# Interface edits in a minibinder against a Bacillota site-specific recombinase

The target was a site-specific recombinase from Bacillota, possibly a single domain of it.

Target sequence: MGHTPYGYRIENGCAVIHEEEAAKIRKLYENYFAGMAQSKAAIEAGIETYHSSAKRLMQNRHYLGDDFYPAIIDQETFDKAEEHYDDPRLQAEYLYSLIESEAI

Starting binder sequence: SEYLRKLDRLLELIKELLRAIINGRPIDVKRFEEFITTLYSMGEEFFINKAKRLYEDFKNGDENSFVEDLSDVFDEVVRKKRELEAQ

The predicted pose of the binder on its target:
């Protein structure tokens, strides 16, 4: 309730973009689109695990912007990511390929 | 070792479970039950907790969570195998 979402800071009672954290959020999405699982995508973007799970970060609608929070991620990017992680077949194919590459 | 054989069996079972999802087919209940049994038999809290989550995912038809939990098991299996190799 009183916690500022990751990617933002409060300045003079207003939410403003925390540029370093916002860059990491954008990198999270880039890593995910490159085929990484959500957890790995967040770690590679430099997001510390105690801030929130990668799934919760990518589901956070504050990043689209509203009357209080400025936008960090546009609607197109948010929707494309949602389509990906809402398709378990794509995730299953990725994991299957990882298991095959670990077989020696 | 028996432990290493179980780790390898977990990987084979994950592949079979994933194949069903990839092909849009129902998960084979006998293979799923074997997977859960093998996870419990590892005797470690991580695997037991994942078995419980996977069972709930399966009951709820939550394929997204199911694949995520399989990925977590995969990561732990690989980590354990590498620990054994470093001994």
């Amino acid at each position: 309730m009183g916690h500022t979402p990751y990617g933002y800071r409060i300045e003079n009672g207003c939410a403003v973009i925390h540029e370093e954290e916002a860059a990491k959020i954008r990198k999270l999405y880039e890593n995910y689109f490159a085929g990484m699982a959500q957890s790995k995508a967040a770690i590679e973007a430099g997001i510390e695990t105690y801030h929130s799970s990668a799934k919760r970060l990518m589901q956070n609608r504050h990043y689209l912007g509203d009357d209080f929070y400025p936008a960090i991620i546009d609607q197109e990017t948010f929707d494309k990511a949602e389509e990906h992680y809402d398709d378990p077949r794509l995730q299953a194919e990725y994991l299957y390929s990882l298991i095959e590459s670990e077989a020696i | 070792s028996e432990y290493l054989r179980k780790l390898d069996r977990l990987l084979e079972l994950i592949k079979e479970l994933l194949r069903a999802i990839i092909n849009g087919r129902p998960i084979d209940v006998k293979r799923f039950e074997e997977f859960i049994t093998t996870l419990y038999s590892m005797g470690e809290e991580f695997f037991i907790n994942k078995a419980k989550r996977l069972y709930e995912d399966f009951k709820n038809g939550d394929e997204n969570s199911f694949v995520e939990d399989l990925s977590d098991v995969f990561d732990e299996v690989v980590r354990k195998k590498r620990e054994l190799e470093a001994q």

All structures and binding outcomes here are predictions, with no affinity measurements behind them.

## Contacts along the target's C-terminal helix

Round 1 made the edit N64S in binder helix 4 and scored level with the starting design, which remained the current lead. Asn64 had rested against target Pro88, whereas serine hydrogen-bonded to target Gln91 and the Tyr85 backbone. The new bonds may simply have offset the lost packing.

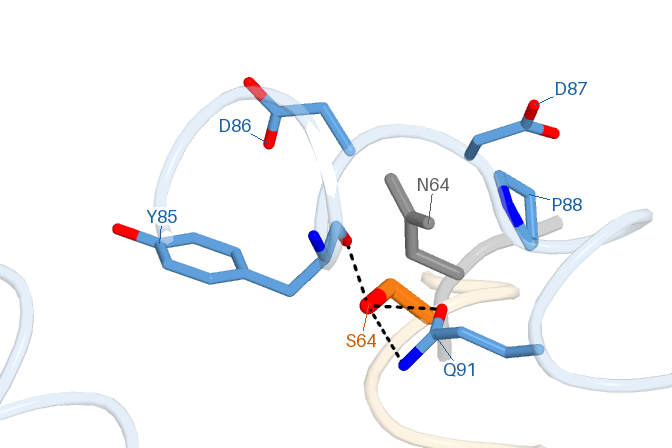
N64S, with the old side chain in gray, the new one in orange, and target residues including Tyr85, Pro88 and Gln91 in blue. Throughout, dashed lines are the polar contacts of just the one model drawn; the text follows the consensus of the predictions, so the two can differ.

In round 2, K15F in helix 1 had a strongly negative predicted effect. Lys15 had lain against target Tyr96 and Ile99 and formed a salt bridge with Glu100. The variant could not be placed reliably, plausibly because a rigid, uncharged ring cannot replace lysine's flexible chain and charged tip.

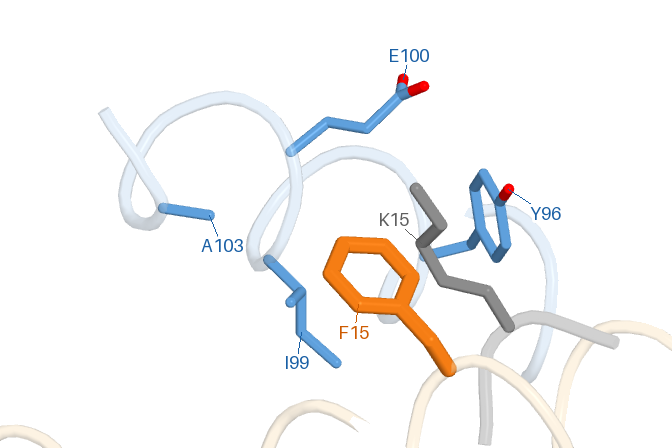
K15F beside target Tyr96, Ile99 and Glu100.

The binder loop edit G24K, in round 3, left the prediction essentially unchanged. Glycine had only grazed target Arg89. Lysine packed against it but brought two positive charges together, so gain and penalty may have cancelled.

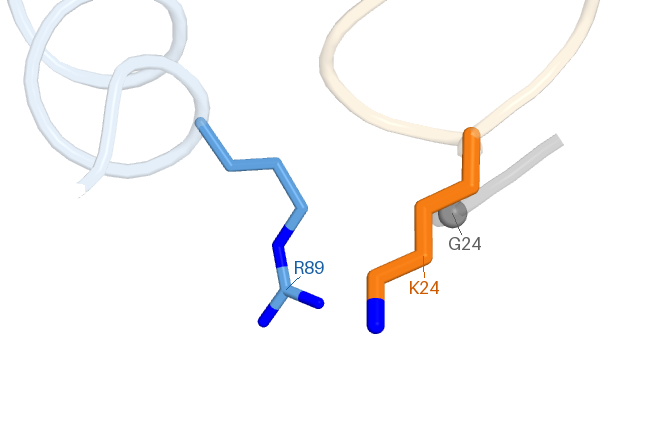
G24K next to target Arg89.

Round 4, I22V/S71I, scored far below the current lead. Binder Ile22 in helix 1 had contacted target Ala92, Glu93 and Tyr96, and Ser71 in helix 4 had met target Leu95. No dependable binding mode emerged; shortening one side chain, enlarging the other, or both could have spoiled the fit.

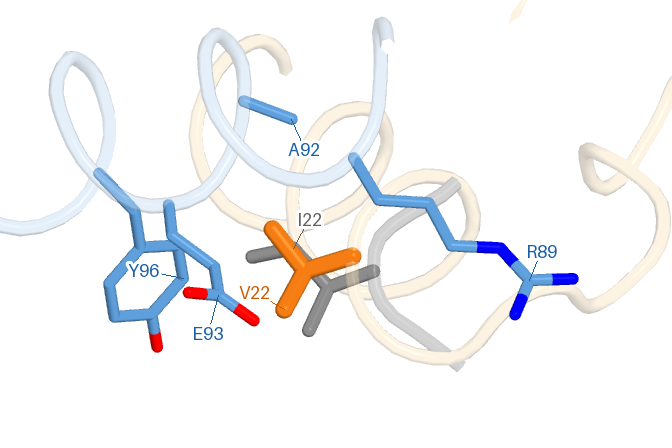
I22V, overlaid on the earlier design's pose, with target Ala92, Glu93 and Tyr96.

For R19A/G24K in round 5, the predicted effect was neutral. Alanine gave up the hydrogen bond and most of the packing between binder Arg19 and target Tyr96, while Lys24 again met target Arg89. This suggested that Arg19 was dispensable, at least alongside Lys24.

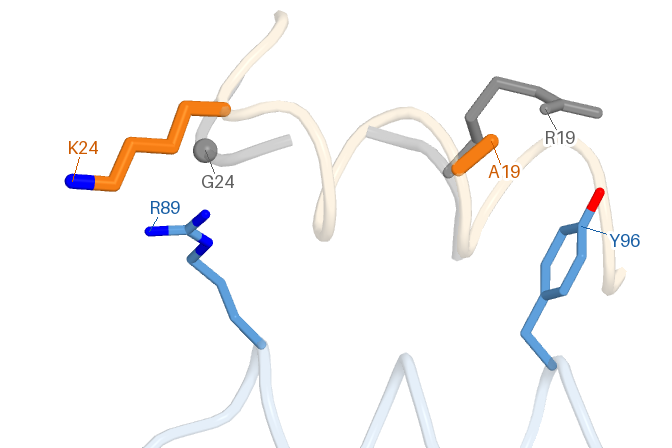
R19A/G24K with target Arg89 and Tyr96.

With L70F/F74L in helix 4, the round 6 variant was expected to be a weaker binder. Phe74 had covered target Leu95, Leu98, Ile99 and Glu102, whereas binder Leu70 only brushed Leu95. The variant's placement was uncertain. Losing a broad ring from this mostly nonpolar patch was a plausible cause, though neither edit was tested alone.

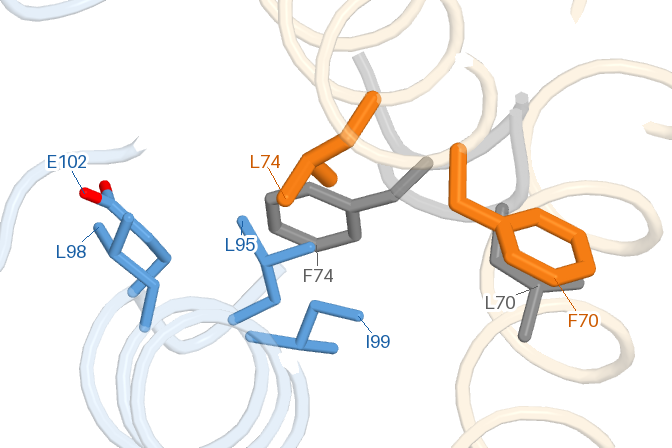
L70F/F74L facing target Leu95, Leu98, Ile99 and Glu102.

Round 7 tested L70Y, which scored on a par with the current lead. Tyrosine, like leucine, made only marginal contact with target Leu95. Binder position 70 thus tolerated a ring, pointing tentatively to F74L as the liability in round 6.

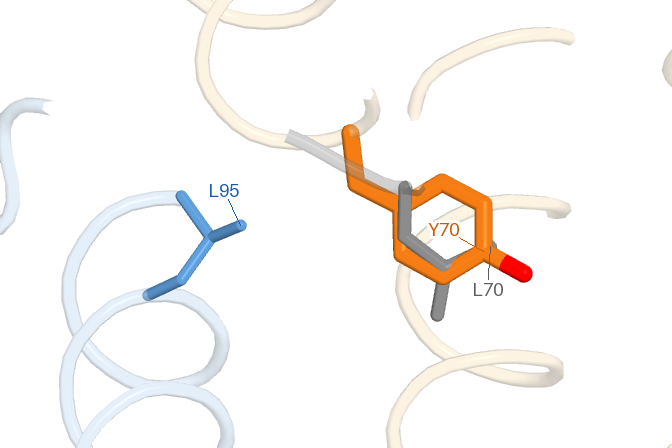
L70Y near target Leu95.

The predicted effect of L11F/I14V in round 8 was strongly negative. Both helix 1 residues had faced target Ile99, Ile14 closely and Leu11 glancingly. The variant had no well-defined pose, and the cost of added bulk at position 11 could not be separated from that of trimming position 14.

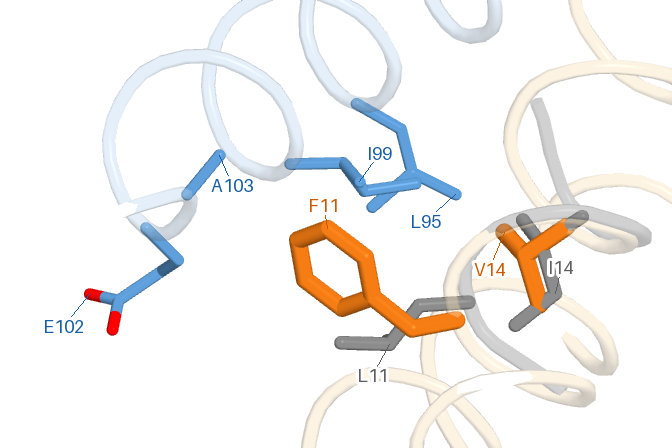
L11F/I14V, overlaid on the earlier design's pose, with target Leu95, Ile99 and Ala103.

## Binder helix 4 and the target surface from Tyr32 to Ile99

Round 9 introduced E63Y/N64H, which scored far above the starting design and became the current lead. Both original residues had leaned on target Pro88. Tyr63 scarcely reached it, but His64 hydrogen-bonded to target Tyr32 and Gln38 and packed against Gln38 and Tyr85. Histidine offers both a flat face and polar nitrogens, which probably suited this aromatic and polar site, although the edits were not separated.

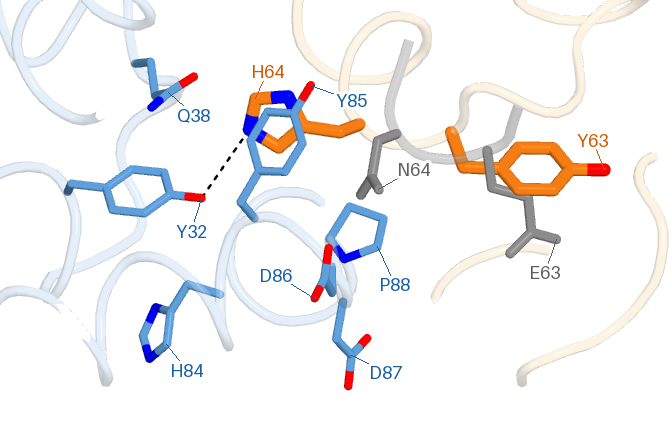
E63Y/N64H among target Tyr32, Gln38, Tyr85 and Pro88.

In round 10, A20D/S71N was expected to give a much weaker binder. Position 20 in helix 1 had no consistent target contact before or after. Asn71 pressed against target Ala37 and Leu95, which serine had only skimmed in the current lead, and binder His64 gained a hydrogen bond to target Gln91. These added contacts did not explain the decline.

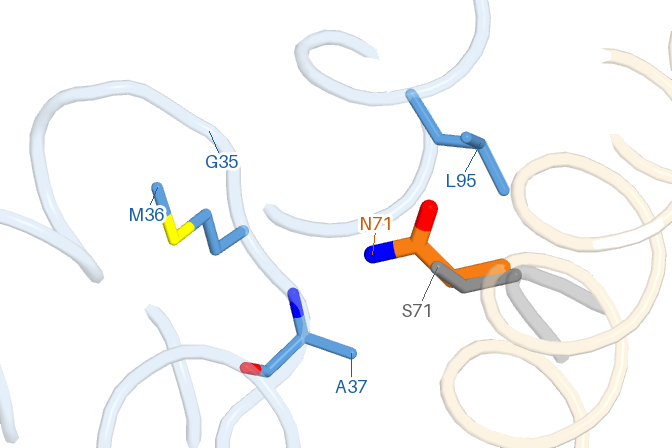
S71N with target Ala37 and Leu95.

G24K/F74Y had a positive predicted effect in round 11, and both edits were carried forward. Tyr74 kept phenylalanine's contacts with target Leu95, Leu98 and Ile99. Lys24 lay against the like-charged target Arg89, where glycine had made no lasting contact. The earlier neutrality of G24K hinted that tyrosine was responsible, but that test used a different lead, and the contacts showed no clear cause.

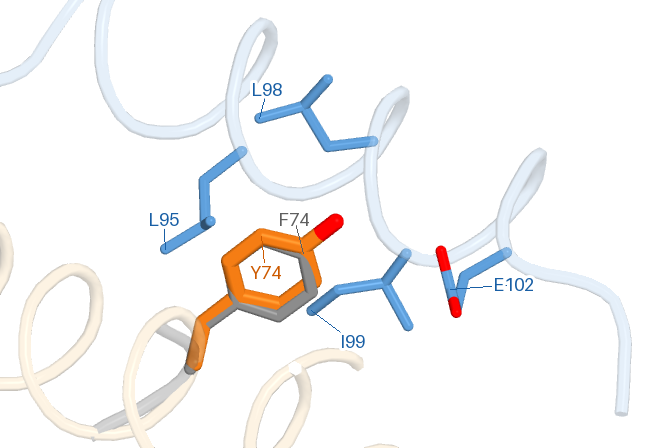
F74Y against target Leu95, Leu98 and Ile99.

## Helix 1 packing and the target's Ala37–Lys40 segment

Round 12, I22E, scored far below the current lead. Isoleucine had nestled against target Ala92, Glu93 and Tyr96, and the glutamate variant could not be positioned with confidence. A carboxylate here would probably sacrifice nonpolar packing and repel Glu93.

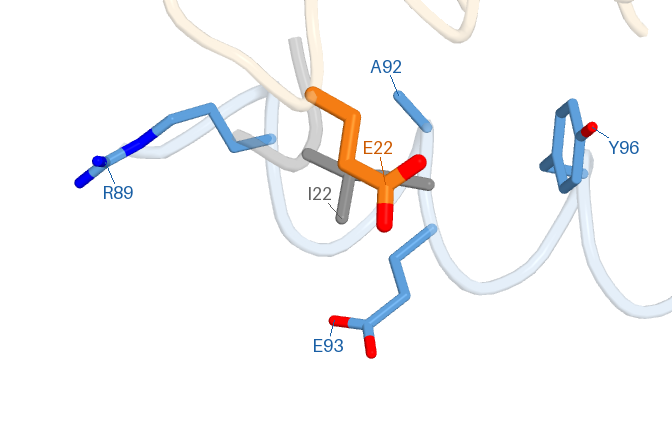
I22E beside target Ala92, Glu93 and Tyr96.

The round 13 pair, I14S/H64V, had a large negative predicted effect. Ser14 hardly reached target Ile99, and Val64 sat against target Asp86 and Pro88 in place of histidine's contacts with Gln38 and Tyr85. Binder Glu68 lost its hold on target Gln38, as did binder Val67 on Pro88. New packing by binder Ile21 and Ser71, on target Pro88 and Leu95 respectively, apparently did not compensate. Either edit could have been responsible.

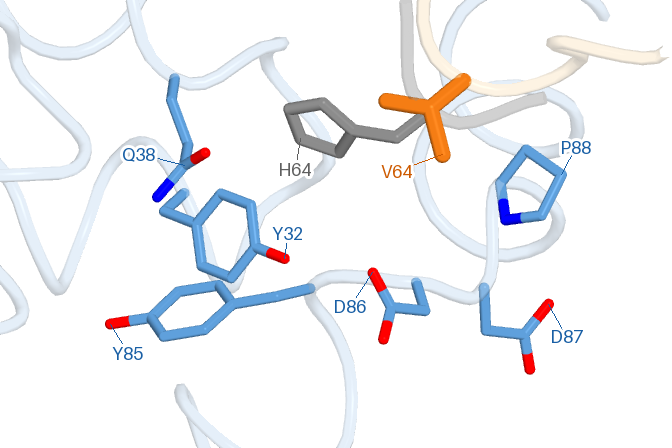
H64V with target Gln38, Tyr85, Asp86 and Pro88.

Round 14 combined R19V/E68L and was expected to yield a far weaker binder. Glu68 in helix 4 had packed against target Ala37 and Gln38 and hydrogen-bonded to the Gln38 and Ser39 backbone and the Ser39 side chain. Binder Arg19 had bonded to target Tyr96. No reliable complex was obtained. Since alanine had been tolerated at position 19, removal of the carboxylate seemed the likelier cause, though valine's poor fit to helices may have contributed.

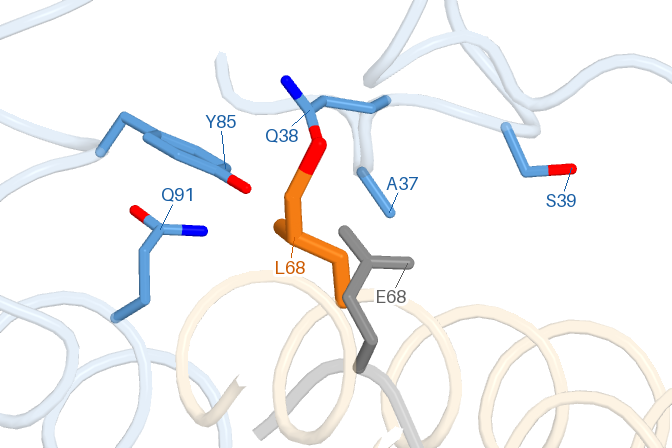
E68L near target Ala37, Gln38 and Ser39.

In round 15, E68D scored above the current lead and replaced it. Aspartate preserved the hydrogen bonds to target Gln38 and Ser39, while its packing shifted to Ser39. Binder His64 switched its hydrogen bond from target Gln38 to Tyr32, and binder Asp75 gained contact with target Lys40. The shorter side chain may have let helix 4 settle more favorably against this segment.

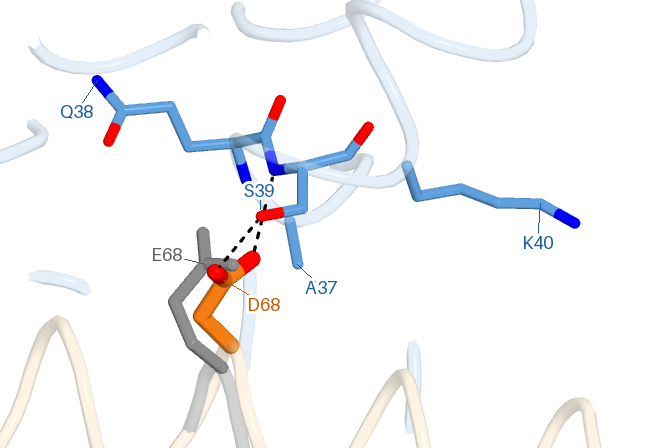
E68D with target Ala37, Gln38, Ser39 and Lys40.

## The ends of binder helix 4

Y63N/K81R made no appreciable predicted difference in round 16 and was not kept. Asn63 packed against target Pro88, which tyrosine had only grazed. Arg81 reached target Ile104, whereas lysine had brushed Glu102, and binder Lys15 lost its packing with target Glu100. The apparent dispensability of Tyr63 supported His64 as the main contributor in round 9.

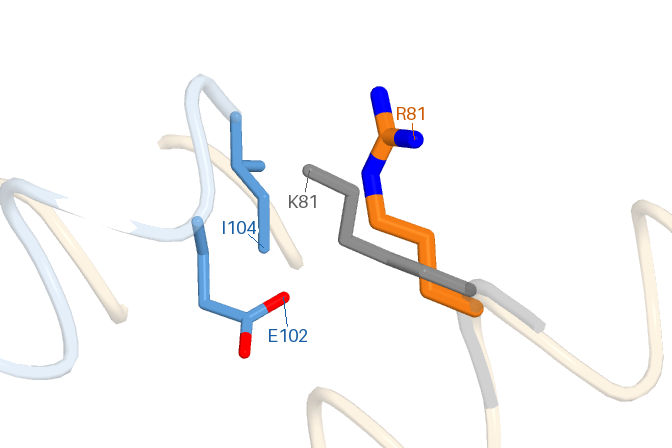
K81R with target Glu102 and Ile104.

Round 17, R53H/K81R, scored about the same as the current lead, which was retained. Neither arginine nor histidine at position 53 in binder helix 3 engaged the target consistently. This time Arg81 did not either, suggesting that its earlier contact was incidental.

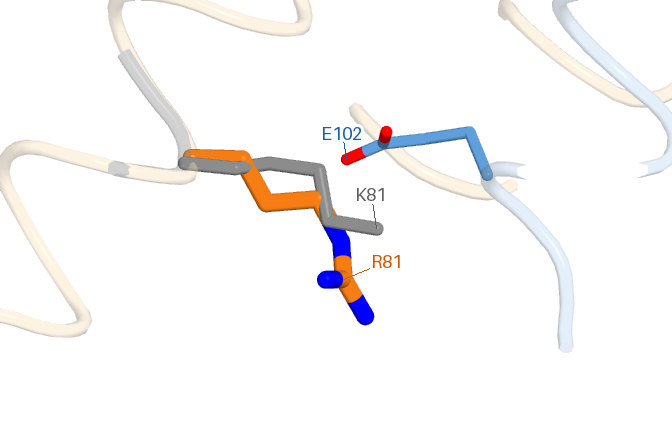
K81R and target Glu102.

## The interface as a whole

The best design came from round 15 and carried G24K/E63Y/N64H/E68D/F74Y. It scored far above the starting design, with a confidently predicted interface.

Final binder sequence: SEYLRKLDRLLELIKELLRAIINKRPIDVKRFEEFITTLYSMGEEFFINKAKRLYEDFKNGDYHSFVDDLSDVYDEVVRKKRELEAQ

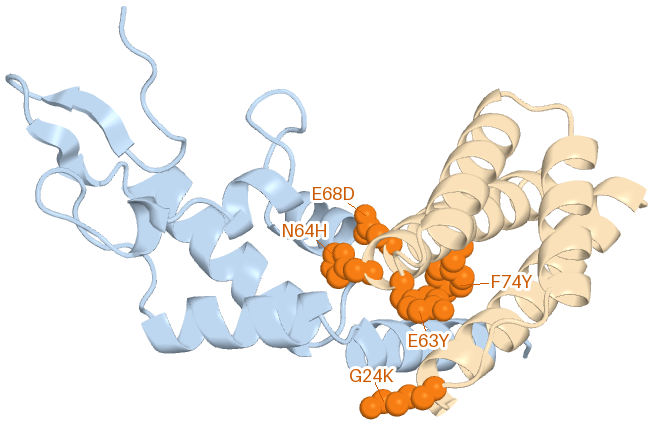
The final complex, with the target in pale blue, the binder in pale orange, and side chains that differ from the start as orange spheres.

The predictions favored a largely nonpolar face against the target helix from Pro88 to Ile99, supplied by binder Ile14, Leu18, Ile21, Ile22 and Val67. They also favored an aromatic ring at binder position 74, tyrosine in the best design, over target Leu95, Leu98 and Ile99, and lysine at position 15 to pair with target Glu100.

Beside this face, the preferred binder residues were polar: histidine at 64 among target Tyr32, Gln38 and Tyr85, and a carboxylate at 68, preferably aspartate, for the Gln38–Ser39 backbone. Binder Asp75 added a salt bridge to target Lys40. Binder positions 24, 53, 63, 70 and 81 appeared more permissive.

The predictions argued against phenylalanine at binder position 15 and glutamate at 22. On the less direct evidence of paired edits, they also disfavored shrinking Ile14, Ile22 or the ring at 74, enlarging Ser71, and placing aliphatic side chains at 64 or 68.